Substitutions in a nanobody against a Bdellovibrio STAS domain-containing protein

Target sequence: MSVKVDHVILKDQNLARVSLAGLLENDEKALTELAIPAALDLHLHLEQLRGINSLGVRAFVNWSSKLKNPKIMIHDAPKAFVDQINMVDGFLPPQTRMRSFFVPYYSEATGEETQVQFTIGINFYLYEGQWKFSFPEVHDSRGNLMSVDIQPERYFRFLNKMK

Starting nanobody, numbered sequentially like the target: QVQLVESGGGSVQAGGSLRLSCAASGYTASTYASGWFRQAPGKEREGVAALYPKAGKTYYADSVKGRFTVSLDNAKNTVYLQMNSLKPEDTALYYCAALLRSSGGSRTGIAKLYWGQGTQVTVSA

Modelled complex:
Amino acid sequence: MSVKVDHVILKDQNLARVSLAGLLENDEKALTELAIPAALDLHLHLEQLRGINSLGVRAFVNWSSKLKNPKIMIHDAPKAFVDQINMVDGFLPPQTRMRSFFVPYYSEATGEETQVQFTIGINFYLYEGQWKFSFPEVHDSRGNLMSVDIQPERYFRFLNKMK
Amino acid sequence: QVQLVESGGGSVQAGGSLRLSCAASGYTASTYASGWFRQAPGKEREGVAALYPKAGKTYYADSVKGRFTVSLDNAKNTVYLQMNSLKPEDTALYYCAALLRSSGGSRTGIAKLYWGQGTQVTVSA
Repeated sequence: MSVKVDHVILKDQNLARVSLAGLLENDEKALTELAIPAALDLHLHLEQLRGINSLGVRAFVNWSSKLKNPKIMIHDAPKAFVDQINMVDGFLPPQTRMRSFFVPYYSEATGEETQVQFTIGINFYLYEGQWKFSFPEVHDSRGNLMSVDIQPERYFRFLNKMK
Repeated sequence: QVQLVESGGGSVQAGGSLRLSCAASGYTASTYASGWFRQAPGKEREGVAALYPKAGKTYYADSVKGRFTVSLDNAKNTVYLQMNSLKPEDTALYYCAALLRSSGGSRTGIAKLYWGQGTQVTVSA
């Protein structure tokens, strides 16, 4: 099932919003056919992106490497997307910044999993040139405190590419 | 439908006090973490205070400790931020947010912040 791509131009905000949903695979044409003016800031919304395979990585890089938009802002990147940023040099253009992304949490008591939104200035922020993090407390359906289900030194490494 | 409505902002001289309210609807405020955030012009939005009702814990940014108090009124489903000894550097747009699970207010497997529209606080010297 191909990725669903939607966009809207928000003239009042001088930006274009692009949303990706589903599985990103051999979908370069769907991305390149977007009529996004290069003068606008580009906001990429990824909450509904379920996955990205090796063909999807190639398609995304081919599209994103040609973007001339003055600022690119990523919203709600899932773990699958964050992993690609960490693994693939040049996955994102240099004018890209992260507004928010998901961090998986896990309950050892119940086995429940929750994707927790981390937001710039709240859960991650620059202090004296270094990224600092604030991990919210999240409880499972039974009231047990959940644990972060990633290695922070590895998962957050991508932020160093963004300043 | 989840909705958070801030009120109580305004202008005050340094040393004064304001109480902000965040009226919540579409969810039970005693179930989920809530917080107050602020954004001054040209700066990133930052956390001010957080309330974790299940744990019975509160947290404050170093810059506001001892001056600000976050609280919850269960009967009114409303989160408050009492701001005392205000300083000009407290001038900002203040937002309430709640960390909710799932779609339509709560869904198993996703937790994200739901935001109010903000209320302006201006502190003059």

All structures and binding effects here were computed, not measured.

1. The first candidate combined Y52→W in CDR2 with G109→S in CDR3. Y52 had rested against target E137, and G109 had paired backbones with target Q115. On a quick pass, the pair seemed to hurt predicted binding. W52 reached target H139, and S109 added hydrogen bonds to target E113 and T114, but binder F37 and L99 lost target I122 and P136, respectively. Those nonpolar losses may have outweighed the gains.

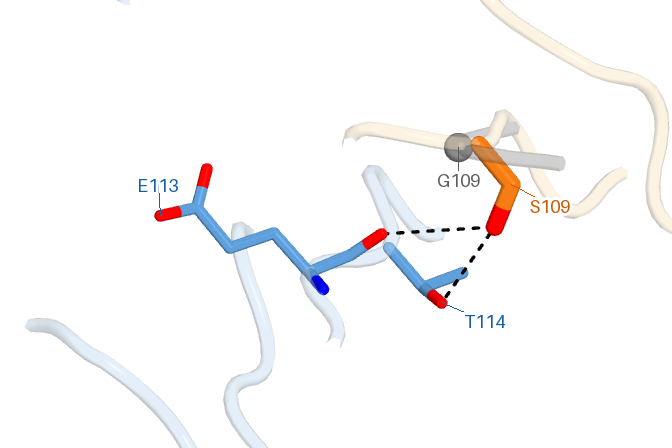
G109→S near target E113 and T114, with the old side chain gray, the new one orange and target residues blue. Dashes in these pictures mark polar contacts in a single prediction; only those that persist from model to model count as bonds in the text.

2. Consider R101→D with G109→I, both in CDR3. R101 had hydrogen-bonded to the target's H139 backbone and touched its D140, while G109 had bonded to target Q115. Predicted binding worsened sharply. I109 kept that bond and leaned on target T114, but D101 found no lasting partner. A short acid probably suited this acidic neighborhood poorly.

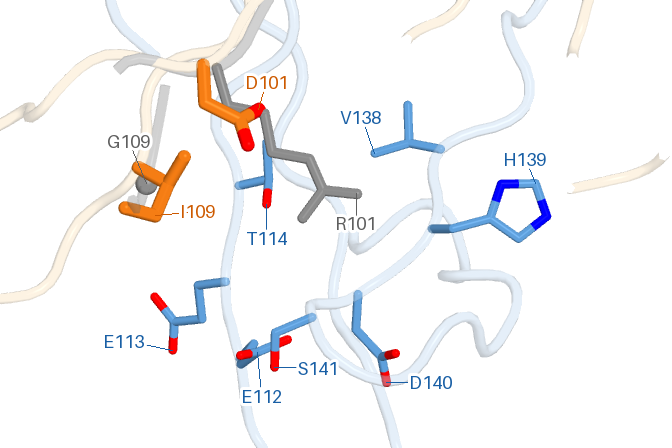
G109→I and R101→D near target T114, H139 and D140.

3. Next came Y52→F and CDR3's L99→V, replacing residues that had touched target E137 and P136, respectively. These substitutions were expected to weaken the complex greatly. The candidate could not be placed reliably on the target, so its contacts offered no explanation. Either the missing hydroxyl or the shorter hydrophobic side chain could have mattered.

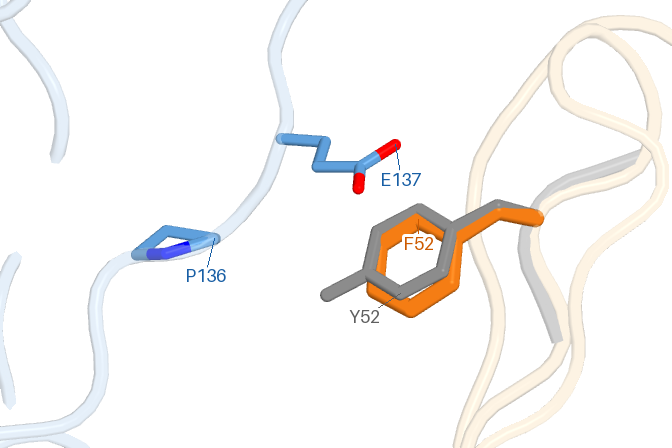
Y52→F, laid onto the earlier design's pose, near target P136 and E137.

4. This candidate paired A55→Y in CDR2 with R101→K. A55 had only grazed target E137 and H139, and R101 had contacted target H139 and D140. Compared with the working design, still the starting nanobody, it showed a large loss of predicted affinity. The binder shifted, with Y55 hydrogen-bonding to target E137 and K101 to target T114 and H139. The contacts did not explain the loss.

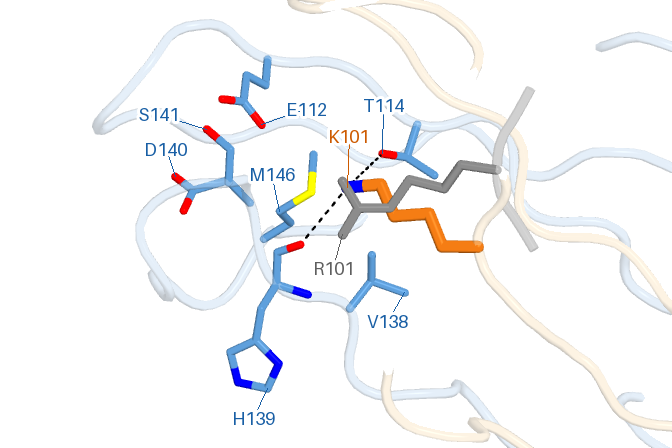
R101→K near target T114, H139 and D140.

5. S106→G and G109→S both fell in CDR3, where S106 had no stable partner and G109 had bonded to the target's Q115 backbone. A quick look at the prediction suggested that they helped binding, and both entered the working design. S109 added a backbone bond to target E113 and a hydrogen bond to target T114, while binder R107 engaged target G111 and E113. The loop apparently paired further along the target's strand, perhaps eased by glycine's flexibility.

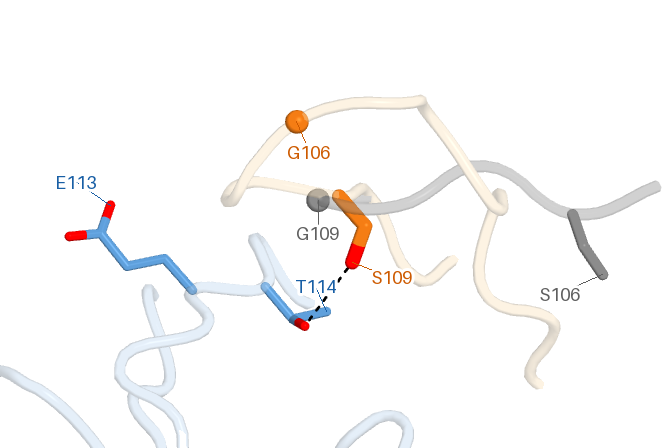
G109→S and S106→G, with target E113 and T114.

6. Take A55→Q with CDR3's A111→I. A55 had brushed target E137, and A111 had paired backbones with target Q115 and Q117 while touching V116. Predicted binding improved greatly, and both substitutions were kept. In a shifted pose, Q55 hydrogen-bonded to the target's F135 backbone, and I111 preserved the pairing while nestling against target T114, V116 and V138. Better nonpolar burial and the new bond plausibly outweighed the lost salt bridge between binder K57 and target E137.

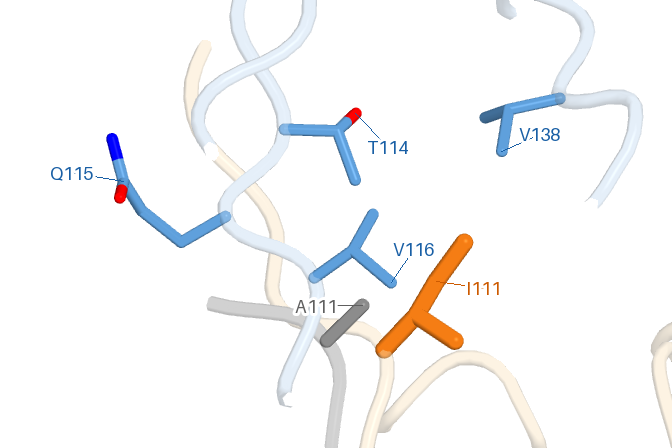
A111→I among target T114, Q115, V116 and V138.

7. R107→S came with S109→N. R107 had bonded to the backbone of target T110, G111 and E113, and S109 to target E113, T114 and Q115. The complex was expected to stay about as strong, so the working design stood. S107 lost contact, while N109 kept serine's partners and pressed against target T114. Either the arginine contributed little or the asparagine compensated.

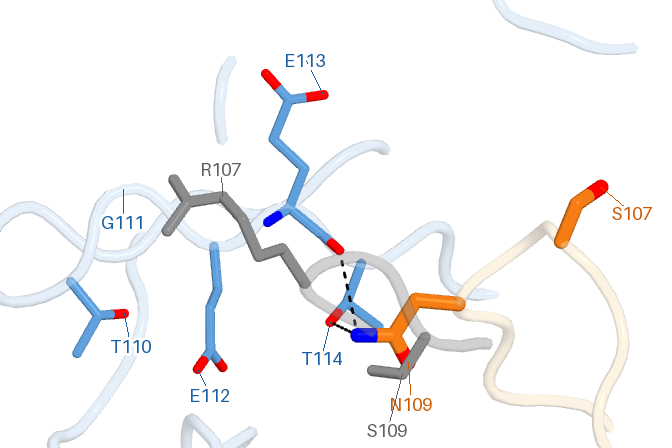
S109→N and R107→S along target T110 to T114.

8. In CDR1, Y32→K was tried with G35→V. Y32 had lain across target P136, E137 and V138, and G35 had just reached target I122. Against the working design, predicted affinity fell steeply. Neither new residue held the target, the pose moved, and binder A50 lost target I122 while binder E44 lost its salt bridge to target K71. Charge beside a partly nonpolar patch, or added bulk at 35, may have displaced the binder.

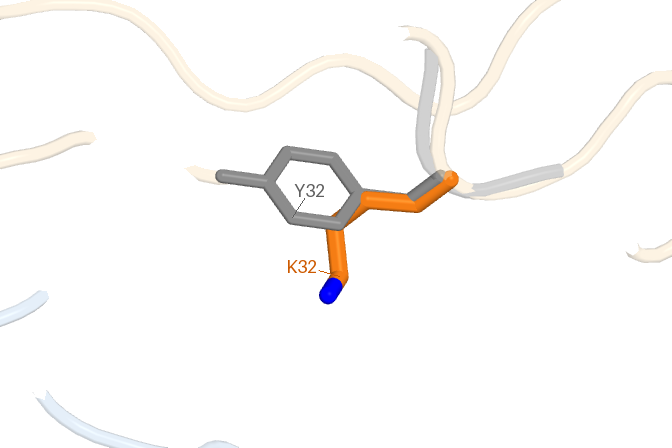
Y32→K, with the old binder laid onto the new pose and no target residue close enough to draw.

9. R107→K and I111→D replaced the arginine bonded to target T110, G111 and E113 and the isoleucine seated against target T114, V116 and V138. At a glance, the pair seemed to hurt predicted binding badly. No trustworthy pose emerged. Aspartate was the likelier cause, since burying a charge against valines is costly and position 107 had tolerated a more drastic change in candidate 7.

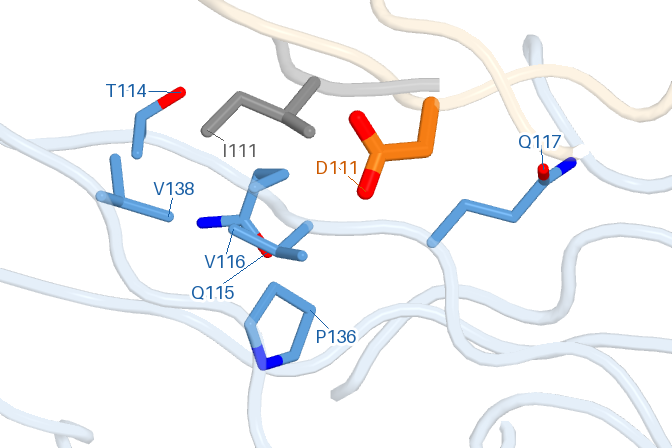
I111→D near target T114, V116 and V138.

10. Now consider Q55→A with R107→S. Q55 had bonded to the target's F135 backbone, and R107 to target T110, G111 and E113. Modelled binding became far worse. Both new residues were out of contact, and binder Y52 lost its bond to target S134. Because R107→S had been tolerated in candidate 7, this pointed toward Q55 supporting CDR2, although N109 might have masked a cost there.

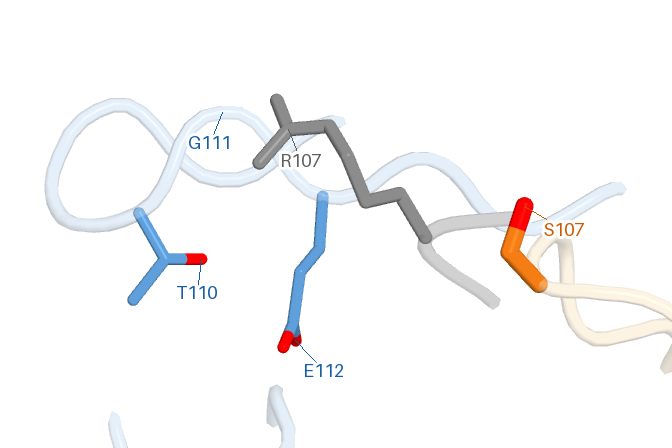
R107→S near target T110, G111 and E112.

11. Y52→S was combined with R101→H. By now Y52 lay against target I122, S134 and P136, hydrogen-bonding to target I122, N123 and S134, while R101 bonded to target T114 and H139. The pair was expected to weaken the complex severely. Neither replacement kept a stable contact, and binder Y32 lost target P136 and V138. Both were probably too short to bridge the same gaps.

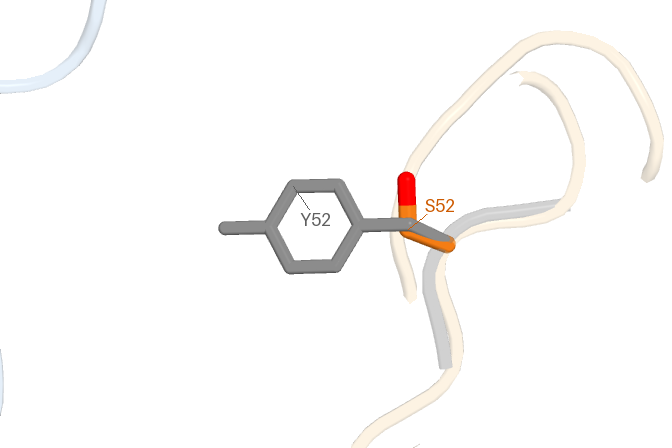
Y52→S, with the old binder laid onto the new pose and no target residue within drawing range.

12. Y52→V and L99→A altered the tyrosine wedged among target I122, S134 and P136 and the leucine touching that same proline. Relative to the working design, this candidate showed a large drop in predicted affinity. Both positions disengaged and the binder moved. Hydrophobic character alone was apparently insufficient without the original reach or the tyrosine's hydrogen bonding.

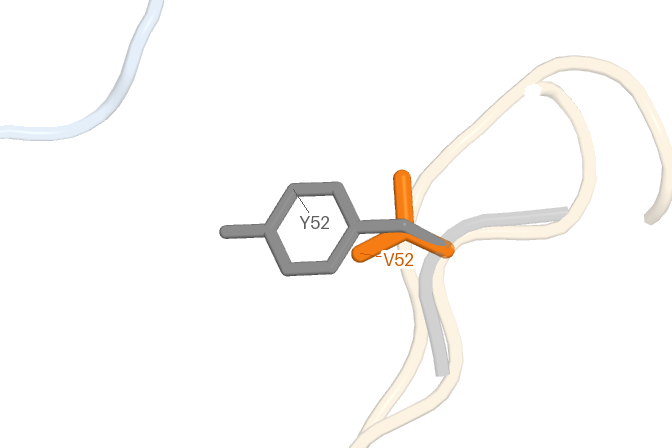
Y52→V, with the old binder laid onto the new pose and no target residue near enough to show.

13. Y32→H and A33→P sat side by side in CDR1. Y32 had covered target P136 to V138, and A33 had skimmed target I122. On a quick pass, they seemed to help predicted binding, and both joined the working design. H32 made no persistent contact, and P33 only brushed target I122 and P136, so contacts did not account for the gain. Proline may have stiffened the loop in a useful shape.

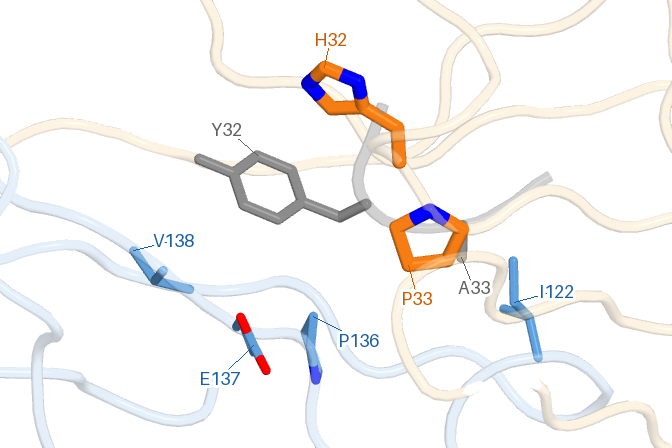
Y32→H and A33→P near target I122, P136, E137 and V138.

14. Consider R107→G with I111→W. R107 had held target G111 and E113, and I111 had fitted against target T114, V116 and V138. Predicted binding worsened. G107 lost contact, while W111 kept isoleucine's partners. However, binder R101 lost its bond to target T114, and binder S109 its backbone pairing with target E113. The large ring or the looser loop may have disturbed the fit along the strand.

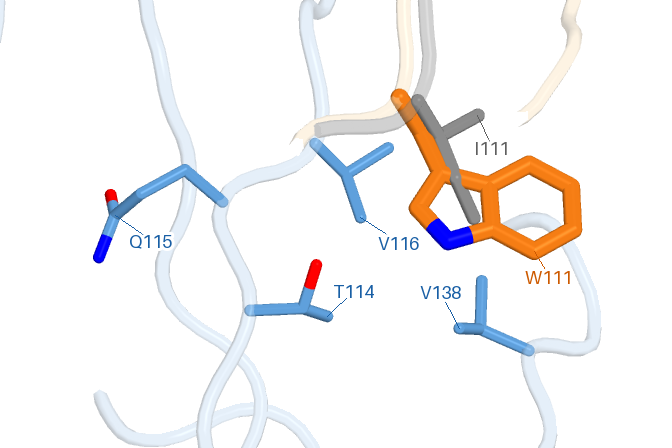
I111→W among target T114, Q115, V116 and V138.

15. CDR2's Y59→F accompanied S109→Y. Y59 had touched target Y125 and hydrogen-bonded to target S134, while S109 had paired backbones with target E113 and Q115. The complex was expected to weaken. F59 stayed in contact but lacked the hydroxyl for that bond. Y109 settled against target T114 and lost the pairing, and binder R101 and I111 both lost that threonine, suggesting crowding.

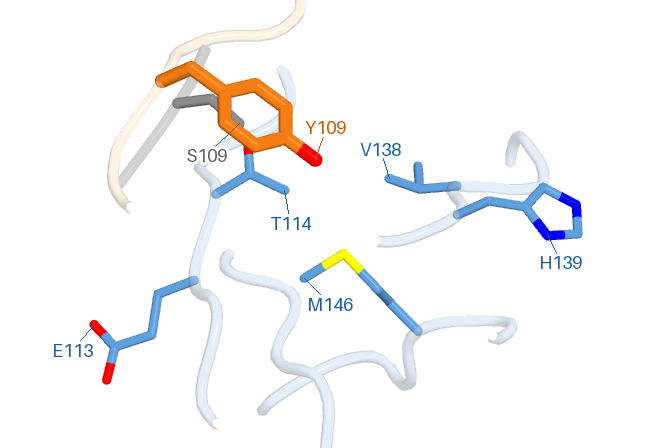
S109→Y near target E113, T114, V138 and H139.

16. P33→N was paired with I111→W. P33 had lightly touched target I122 and P136, and I111 had contacted target T114, V116 and V138. Compared with the working design, predicted affinity was much lower. W111 again kept those partners and N33 grazed target P136 and E137, but binder Y52 lost its packing against target I122 and its bond to target S134. Removing the proline may have unsettled neighboring CDR2, though tryptophan could have shared the blame.

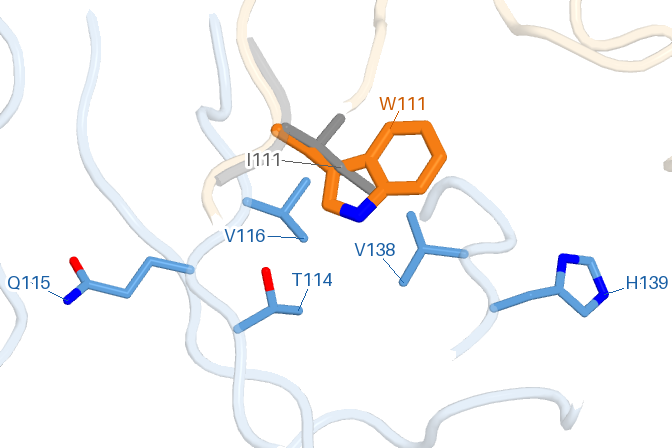
I111→W near target T114, V116, V138 and H139.

The best design was candidate 13, which carried Y32→H, A33→P, A55→Q, S106→G, G109→S and A111→I. It was predicted to bind far better than the start, with a confidently modelled interface.

Final sequence: QVQLVESGGGSVQAGGSLRLSCAASGYTASTHPSGWFRQAPGKEREGVAALYPKQGKTYYADSVKGRFTVSLDNAKNTVYLQMNSLKPEDTALYYCAALLRSSGGGRTSIIKLYWGQGTQVTVSA

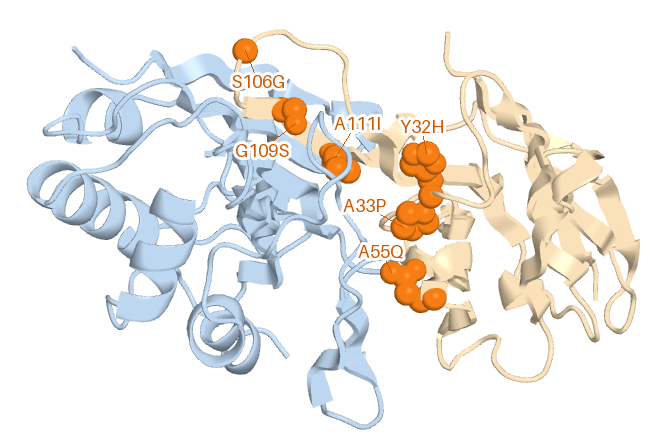
The whole final complex, with the target pale blue, the binder pale orange and side chains that differ from the start as orange spheres.

The predictions favored a CDR3 that paired backbones with the target's E113 to Q117 strand, with a small polar residue at binder 109 and a medium, branched hydrophobe at 111 against target V116 and V138. They also favored covering target I122 and P136 with binder F37, A50, Y52 and L99, and keeping long or hydroxyl-bearing side chains for hydrogen bonds: R101 to target T114 and H139, Y52 to target N123 and S134, and Y59 to target S134. Q55, H32 and P33 came with predicted gains despite making no firm contact in the final model.

Substitutions always came in pairs, so individual preferences remain inferences. With that caveat, the predictions argued against replacing binder Y52 or R101, shortening L99, putting an acid at 111, or crowding the strand with large aromatics at 109 or 111.